Q: How does a small helical binder hold a site where greasy side chains lie among arginines, amides and exposed backbone? It has to cover the nonpolar surface without leaving polar groups stranded. The target is a LytTR family two-component transcriptional regulator from Bacteroidota, possibly just one domain of it.

Target sequence: MIKAITVDDERHCLETLALLLKEYCPDVHLVEECRSGALAWEAISKYQPDLVFLDIEMPSMNGFQLLEQFEDIPFAVIFTTSYDQYAIKAIRFSALDYLLKPIDPNELILAINKYREHRRAPITEQIKLLLQQVNGKGQQFNKVAVPTAEGFELVPADELIRCEANDNYTLLFLHNNRKIVACRTLKEMEEQLGNFPNFIRVHHSYIVNLNEVIRYVRGEGGYLAMSDGSTVNVSRSRKESLLKWF

Starting binder, 72 residues: SNALYYRQLLFMAKHIYEQMLDMFTPKDKREFNSLYNKAVAAADQDDFKRFRKYMYKIVALFERVLEDYANQ

Modelled complex:
Amino acid sequence: MIKAITVDDERHCLETLALLLKEYCPDVHLVEECRSGALAWEAISKYQPDLVFLDIEMPSMNGFQLLEQFEDIPFAVIFTTSYDQYAIKAIRFSALDYLLKPIDPNELILAINKYREHRRAPITEQIKLLLQQVNGKGQQFNKVAVPTAEGFELVPADELIRCEANDNYTLLFLHNNRKIVACRTLKEMEEQLGNFPNFIRVHHSYIVNLNEVIRYVRGEGGYLAMSDGSTVNVSRSRKESLLKWF
Amino acid sequence: SNALYYRQLLFMAKHIYEQMLDMFTPKDKREFNSLYNKAVAAADQDDFKRFRKYMYKIVALFERVLEDYANQ
Repeated sequence: MIKAITVDDERHCLETLALLLKEYCPDVHLVEECRSGALAWEAISKYQPDLVFLDIEMPSMNGFQLLEQFEDIPFAVIFTTSYDQYAIKAIRFSALDYLLKPIDPNELILAINKYREHRRAPITEQIKLLLQQVNGKGQQFNKVAVPTAEGFELVPADELIRCEANDNYTLLFLHNNRKIVACRTLKEMEEQLGNFPNFIRVHHSYIVNLNEVIRYVRGEGGYLAMSDGSTVNVSRSRKESLLKWF
Repeated sequence: SNALYYRQLLFMAKHIYEQMLDMFTPKDKREFNSLYNKAVAAADQDDFKRFRKYMYKIVALFERVLEDYANQ
């Protein structure tokens, strides 16, 4: 069941789309119909939909302005509109589709099929990677499976220099100036890396690979010089824990 | 040791399951949880052969659930 919200300032448009979804797309579960961008914001927060049908032309807050409220859009978007000139701008928001009113049932069906493929393709690749790893030898394995926006990335632990918190994500800094954005908090990364003896959290924002530390510079603002040329601050509360390893 | 192998694969399986959660029927959720717990038990006993057996069954479950989703 695809959990969906519809957003349109015109009640007739909401009612028409609801009937089309019920008749032609029965696996779509419509949890809310919203008549404004403000109501849509509230409904998205409350229901956490998979899919939003979003009218572009609304008074006060148009469909594009609603999407600009999100740093990362956690749902798929299908725009609806009476005008065809918005198609290029819709691409900028990575919309799955763009439907002209009056909505053709066949185009609605095709748009929902695009949503199904949008979900399926990344998951298929993750299942393949899991199977590949199950088939591997049972010897000691030093790679970390890091969730990313594209699926998993297998990272050799010895190539990971340091981790840095970035809100709900973690930046992983690797050899050869590679950088990975992990879909994990720093705390979750700490737990995952905790079985590797050389990783230690030295600050509320930083985890380091001790094998990649060049030197520790003492003082009130003690810091670590890392192999990639970066410096990492050590919090006061974590200095004694760090010194245990030296 | 096999501990890193077991933990990594259990994390990957759980992550995939969480992304597919809305595609799972209540029956399939019970099946996943049963297989996952058996895989954990096998890992705790360092039973490599049984661990892989349950992991293959988890993969097969994911493939069936995803195929069912695609055919709706």

A: The binder uses helices 1 and 3. Its L9, M12, I16, M55, V59 and F62 gather around a target helix bearing I127, L130 and V134. Its Q8 hydrogen-bonds to the backbone of a target strand, and its D22 forms a salt bridge with target R119. All structures and binding outcomes here are computed predictions, and none is measured.

Q: Call the best design so far the reference, beginning with this one. What does S1G+A70K do?

A: By the model, this mutant is about as likely to bind as the reference, so it is set aside. Binder position 1 has no lasting contact either way. On helix 3, K70 reaches target R120, which alanine only grazes, but any benefit may be offset by their like charges.

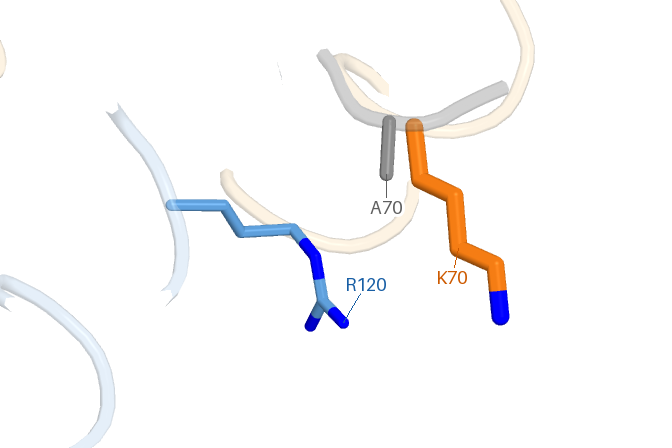
A70K beside target R120, with the old side chain gray, the new one orange and the target blue. In every panel, a dashed line is a polar contact in that particular model; a bond that most other predictions lack is treated as absent in the text.

Q: And Y5H, on helix 1?

A: The predicted chance of binding hardly moves, and Y5 stays. Tyrosine hydrogen-bonds to the backbone of target V134, whereas histidine rests against target F141. One interaction plausibly substitutes for the other.

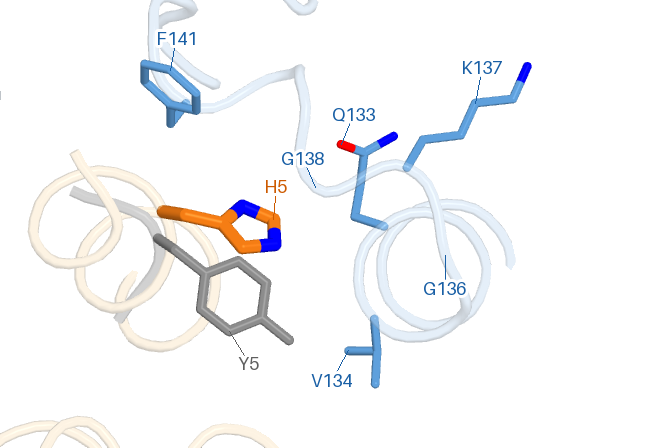
Y5H with target Q133, V134, G138 and F141.

Q: What about L9V, a turn further along?

A: Binding is neither more nor less likely in the model, so L9 remains. Leucine touches target L130, Q133 and V134, while the shorter valine reaches only Q133. The extra reach appears dispensable.

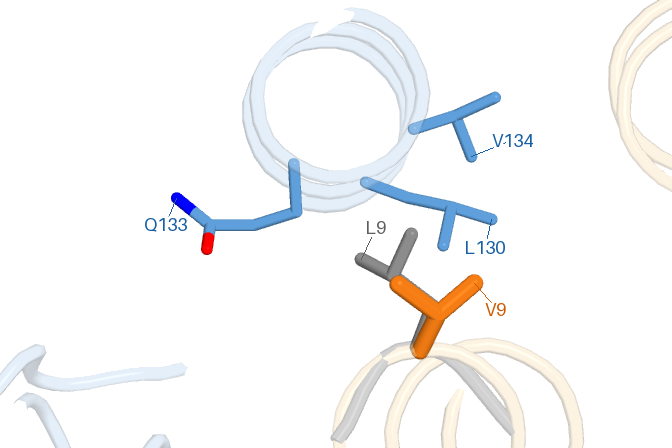
L9V facing target L130, Q133 and V134.

Q: How does Y56H+V59I fare on helix 3?

A: It is more likely to bind, by the model, and becomes the reference. H56 gives up tyrosine's contact with target L131 but still meets V134 and hydrogen-bonds to N135. I59 lies against target L130 and L131, as valine does. Elsewhere, binder L66 gains target I127, while binder Q8 loses part of its hold on the strand. Isoleucine's extra carbon may fill the nonpolar seam better, but neither change can be credited alone.

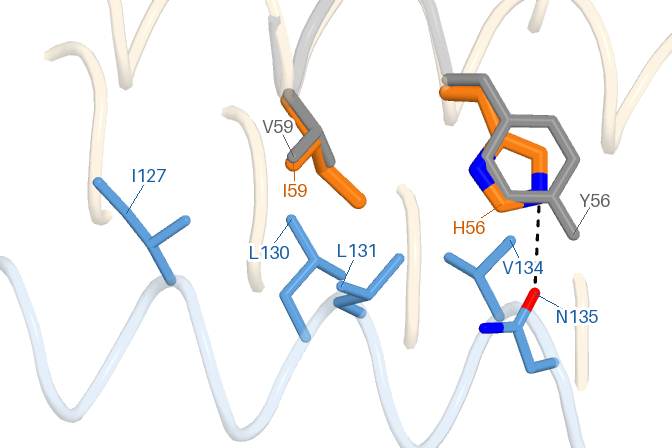
Y56H+V59I with target L130, L131, V134 and N135.

Q: From that reference, what does L4W+M12L give?

A: A mutant the model finds less likely to bind, which is dropped. Near the start of helix 1, W4 contacts target F141 in place of N195 and F196. L12 keeps target L130, A145 and F152 but loses L129. Either the bulky ring or the loss of methionine's flexible reach could be responsible, and a new salt bridge from binder E18 to target R184 does not rescue the pair.

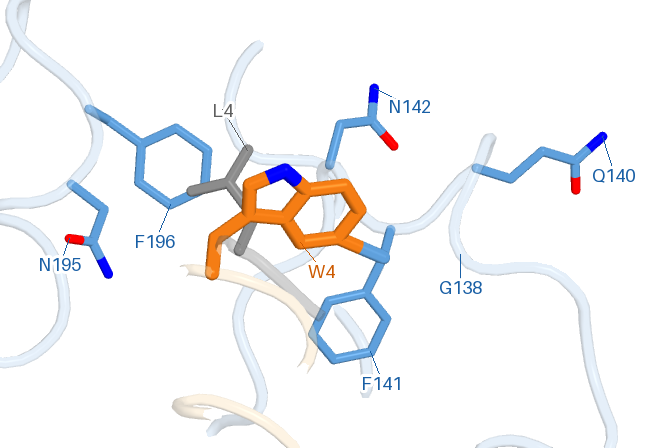
L4W among target F141, N142, N195 and F196.

Q: What happens with H15S?

A: Predicted binding becomes less likely, so H15 is retained. In the middle of helix 1, its ring lies against target P147 and F152, and serine keeps only F152. Binder Q8 also loses its hydrogen bond to the backbone of target A145. A flat ring probably covers this proline and phenylalanine surface better than a small hydroxyl can.

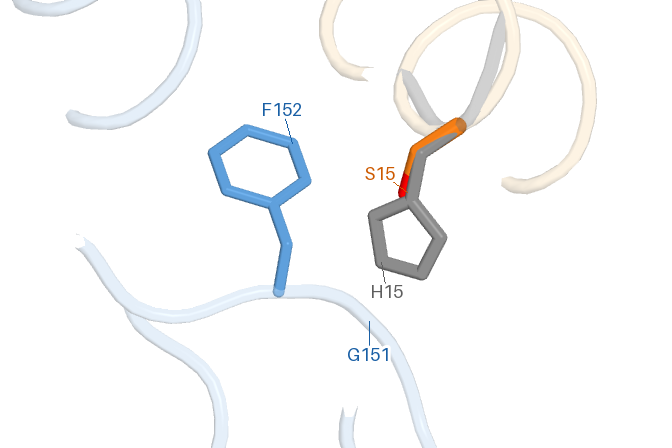
H15S near target G151 and F152, with the old binder laid onto the new pose.

Q: And Y69W, near the end of helix 3?

A: The model rates this mutant more likely to bind, and it is carried forward. Tyrosine contacts target R116, while tryptophan spreads over Y115, R116 and R119. A broad indole suits aromatic neighbors and arginine side chains, which may explain the gain. Binder E67 also forms a salt bridge with target R120, although binder D22 now sits near the like-charged target D50.

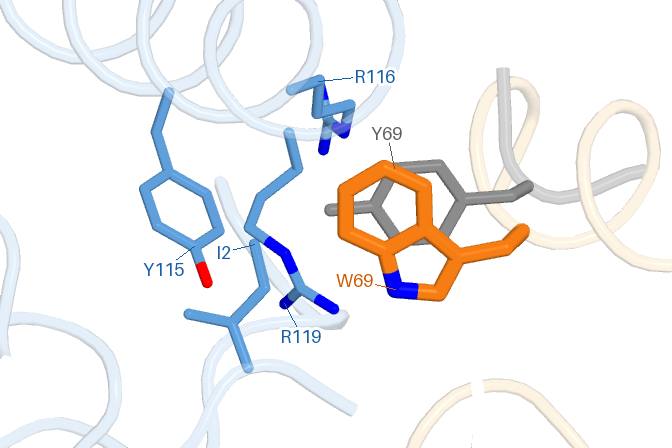
Y69W with target Y115, R116 and R119.

Q: What comes of M23Y+R52E?

A: Binding is far less likely, by the model, and both changes are discarded. On helix 1, M23 lies against target R119 and I123, whereas tyrosine only skims I123. On helix 3, E52 still touches target V134 but lacks arginine's hydrogen bond to its backbone, since a carboxylate cannot donate one. Either loss could matter.

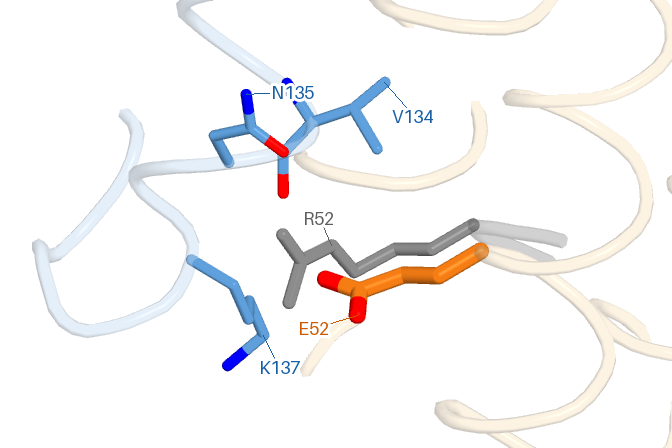
R52E beside target V134, N135 and K137.

Q: How about L9A+A13V?

A: The modelled likelihood of binding stays about level, and the reference stands. A9 largely withdraws from target L130, Q133 and V134, while V13, a helical turn away, makes fuller contact with L130. This could be compensation, though L9V already suggests that position 9 tolerates a smaller residue.

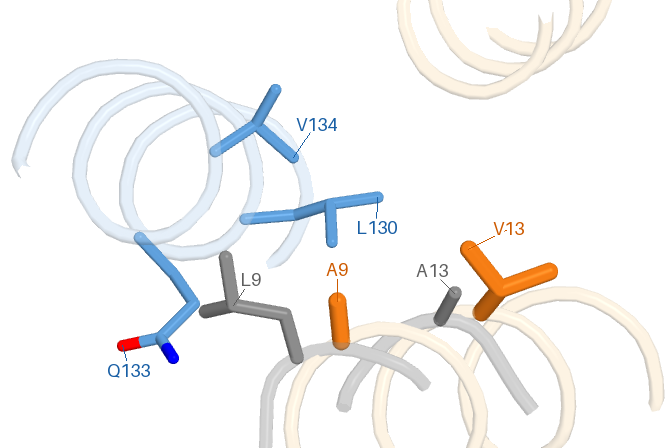
L9A+A13V facing target L130, Q133 and V134.

Q: What if arginines become lysines, in R7K+R52K?

A: The model sees essentially the same chance of binding, so neither is adopted. K7 stays against target N195 and adds a hydrogen bond to it. K52 stays against target V134 but loses the backbone hydrogen bond, which suggests that this bond alone does not explain M23Y+R52E.

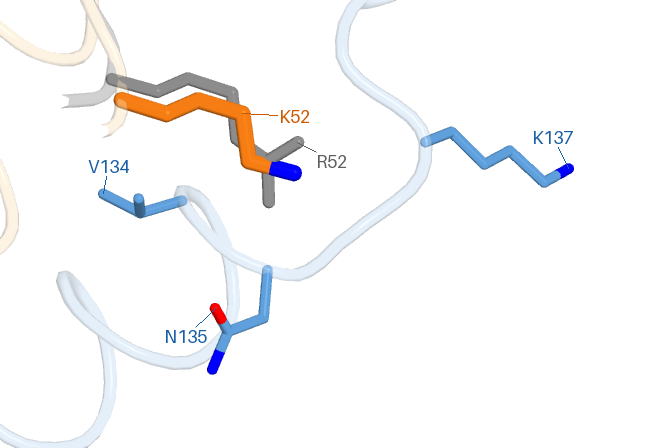
R52K with target V134, N135 and K137.

Q: And M23E by itself?

A: That mutant is predicted to be far less likely to bind, and M23 stays. Glutamate makes no lasting contact where methionine meets target R119 and I123, and neighboring binder D22 loses its salt bridge to R119. An acid might seem a natural partner for arginine, but this position appears to need a flexible nonpolar chain against I123. That would also fit tyrosine's poor contact here.

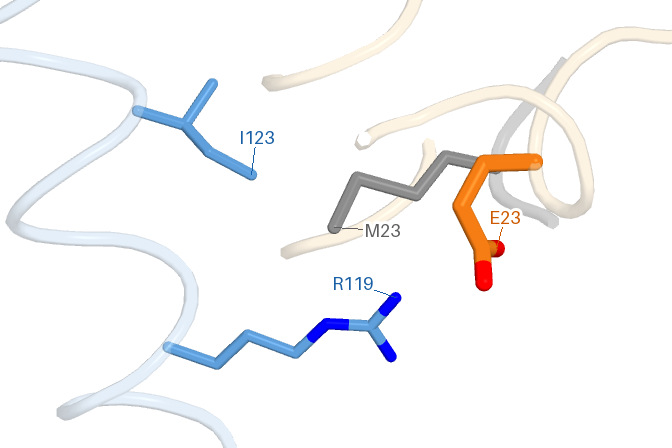
M23E beside target R119 and I123.

Q: What does R7G+F11W do?

A: It makes binding far less likely in the model and is rejected. Binder F11 sits among target A145, P147, F152, R184 and Q192. In the mutant the pose shifts, W11 lies by target S94, A95, L96 and H118, and G7 no longer meets target N195. Tryptophan may be too large for the original site, or glycine may loosen helix 1.

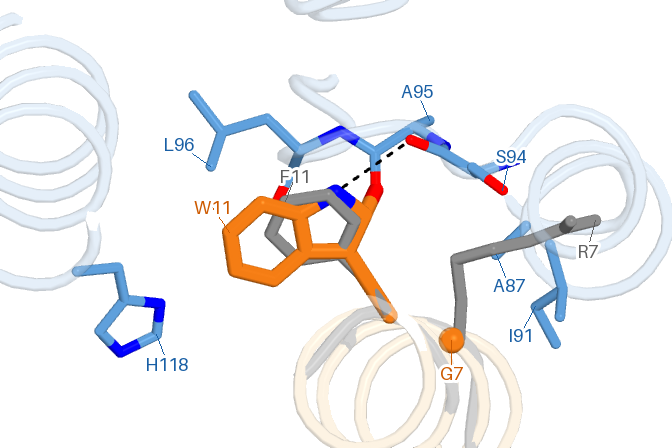
R7G+F11W with target A87, I91, S94, A95, L96 and H118, the old binder laid onto the new pose.

Q: How does L4N turn out?

A: More likely to bind, by the model, so it becomes the reference. Asparagine preserves leucine's contacts with target N195 and F196 and adds hydrogen bonds to the backbone of F141 and K143. Binder Q8 also gains a bond to the backbone of target Q192. The likely advantage is an amide of roughly leucine's size that can satisfy exposed backbone groups.

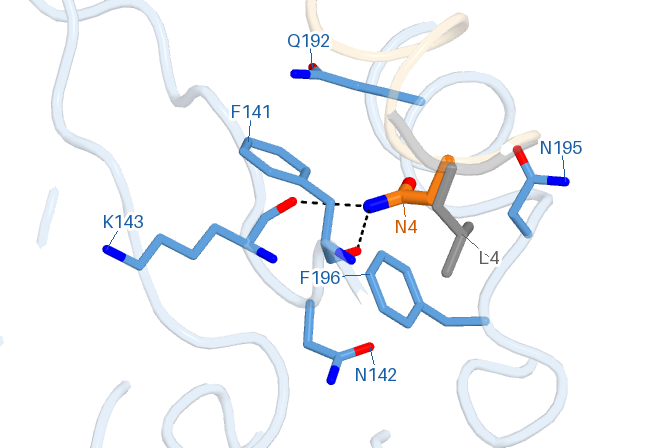
L4N among target F141, K143, N195 and F196.

Q: And Q8F, a turn away?

A: The predicted chance of binding falls, so Q8 is kept. Phenylalanine touches a wide patch, including target F141, V144, A145 and L154, but cannot make glutamine's hydrogen bonds to the A145 backbone and to Q192. Binder N4 loses its bonds to the target backbone too. Here polar pairing seems worth more than added coverage.

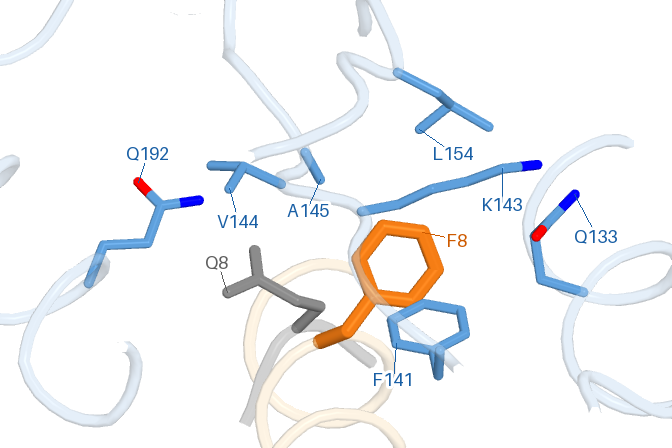
Q8F with target F141, V144, A145, L154 and Q192.

Q: What about A3G+R52K?

A: This mutant is about as likely to bind as the reference, by the model, and is not taken up. Binder position 3 only brushes target N195 either way. K52 keeps both the contact with target V134 and, this time, the backbone hydrogen bond, so lysine looks like a workable substitute.

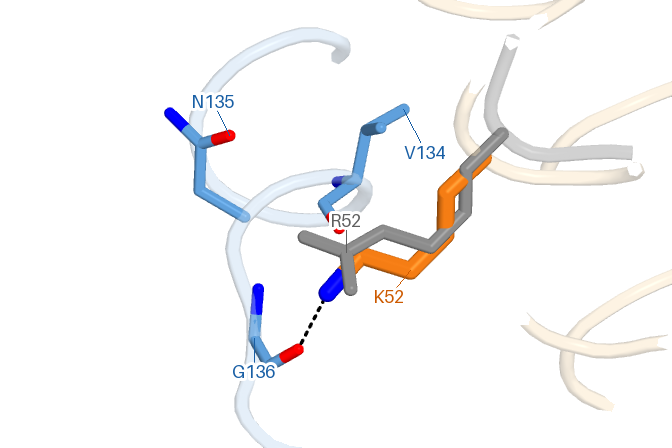
R52K beside target V134, N135 and G136.

Q: What is the effect of H56R?

A: There is no real shift in the predicted likelihood of binding, and H56 remains. Arginine also touches target V134 and hydrogen-bonds to N135, apparently doing the same job with a different shape.

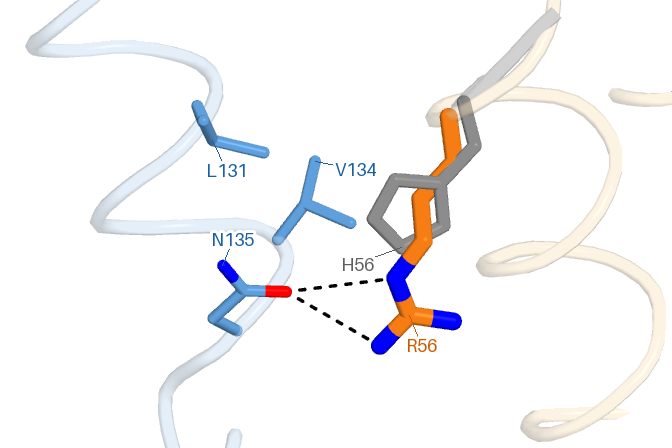
H56R with target L131, V134 and N135.

Q: And N4Y?

A: By the model it is less likely to bind, leaving N4 in place. Tyrosine still meets target N195 and F196, but bonds to the backbone of N195 instead of F141 and K143. Its hydroxyl probably sits too far out to replace the short amide.

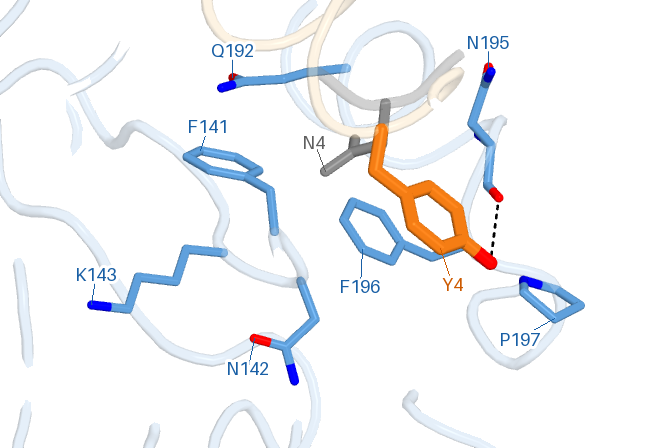
N4Y among target F141, K143, N195 and F196.

Q: How does I59W+Q72W compare?

A: Binding comes out less likely in the model, and the reference holds. W59 contacts target I127 and L131 but leaves L130, as do binder L9 and M55. At the binder's tail, W72 lies by target P26 and D27, and its backbone no longer hydrogen-bonds to target R116. Crowding around L130 is plausible, but the tail could also contribute.

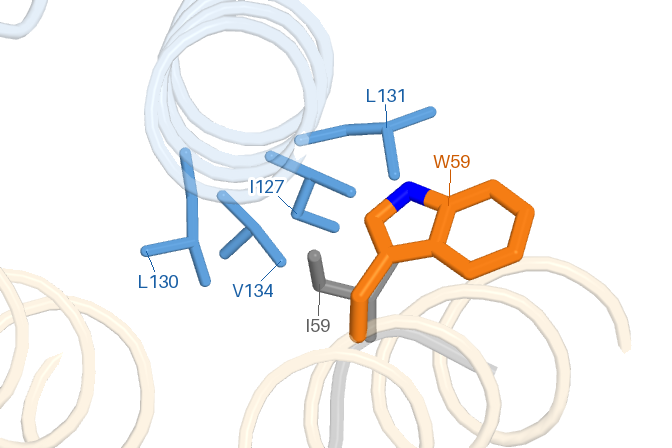
I59W facing target I127, L130, L131 and V134.

Q: Which design is best overall?

A: The one carrying L4N+Y56H+V59I+Y69W. By the model it is far more likely to bind than the starting design, and its interface is predicted with confidence.

Final sequence: SNANYYRQLLFMAKHIYEQMLDMFTPKDKREFNSLYNKAVAAADQDDFKRFRKYMHKIIALFERVLEDWANQ

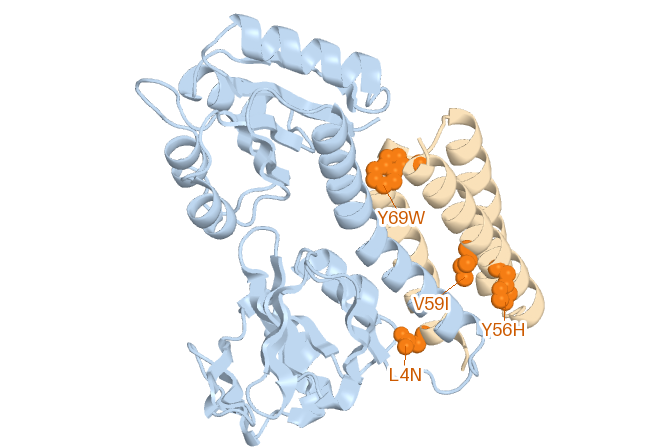
The final complex, with the target pale blue, the binder pale orange and side chains that differ from the start as orange spheres.

Q: So what does this target want from a binder?

A: The predictions favor a nonpolar core, with binder M12, I16, M55, I59 and F62 against the target helix bearing I127, L130 and V134, and flexible M23 against target I123. They favor modest rings at binder positions 11 and 15 over target P147 and F152, and a broad aromatic at 69 beside target Y115, R116 and R119. Where target backbone is exposed, they favor amides at binder positions 4 and 8. There is latitude at binder position 9, at 52 for arginine or lysine, and at 56 for histidine or arginine.

They disfavor glutamate at 23, serine at 15, and aromatic replacements for the amides at 4 and 8. Tryptophan at 11 or 59, tyrosine at 23 and glutamate at 52 also look risky, though each appears only alongside another change.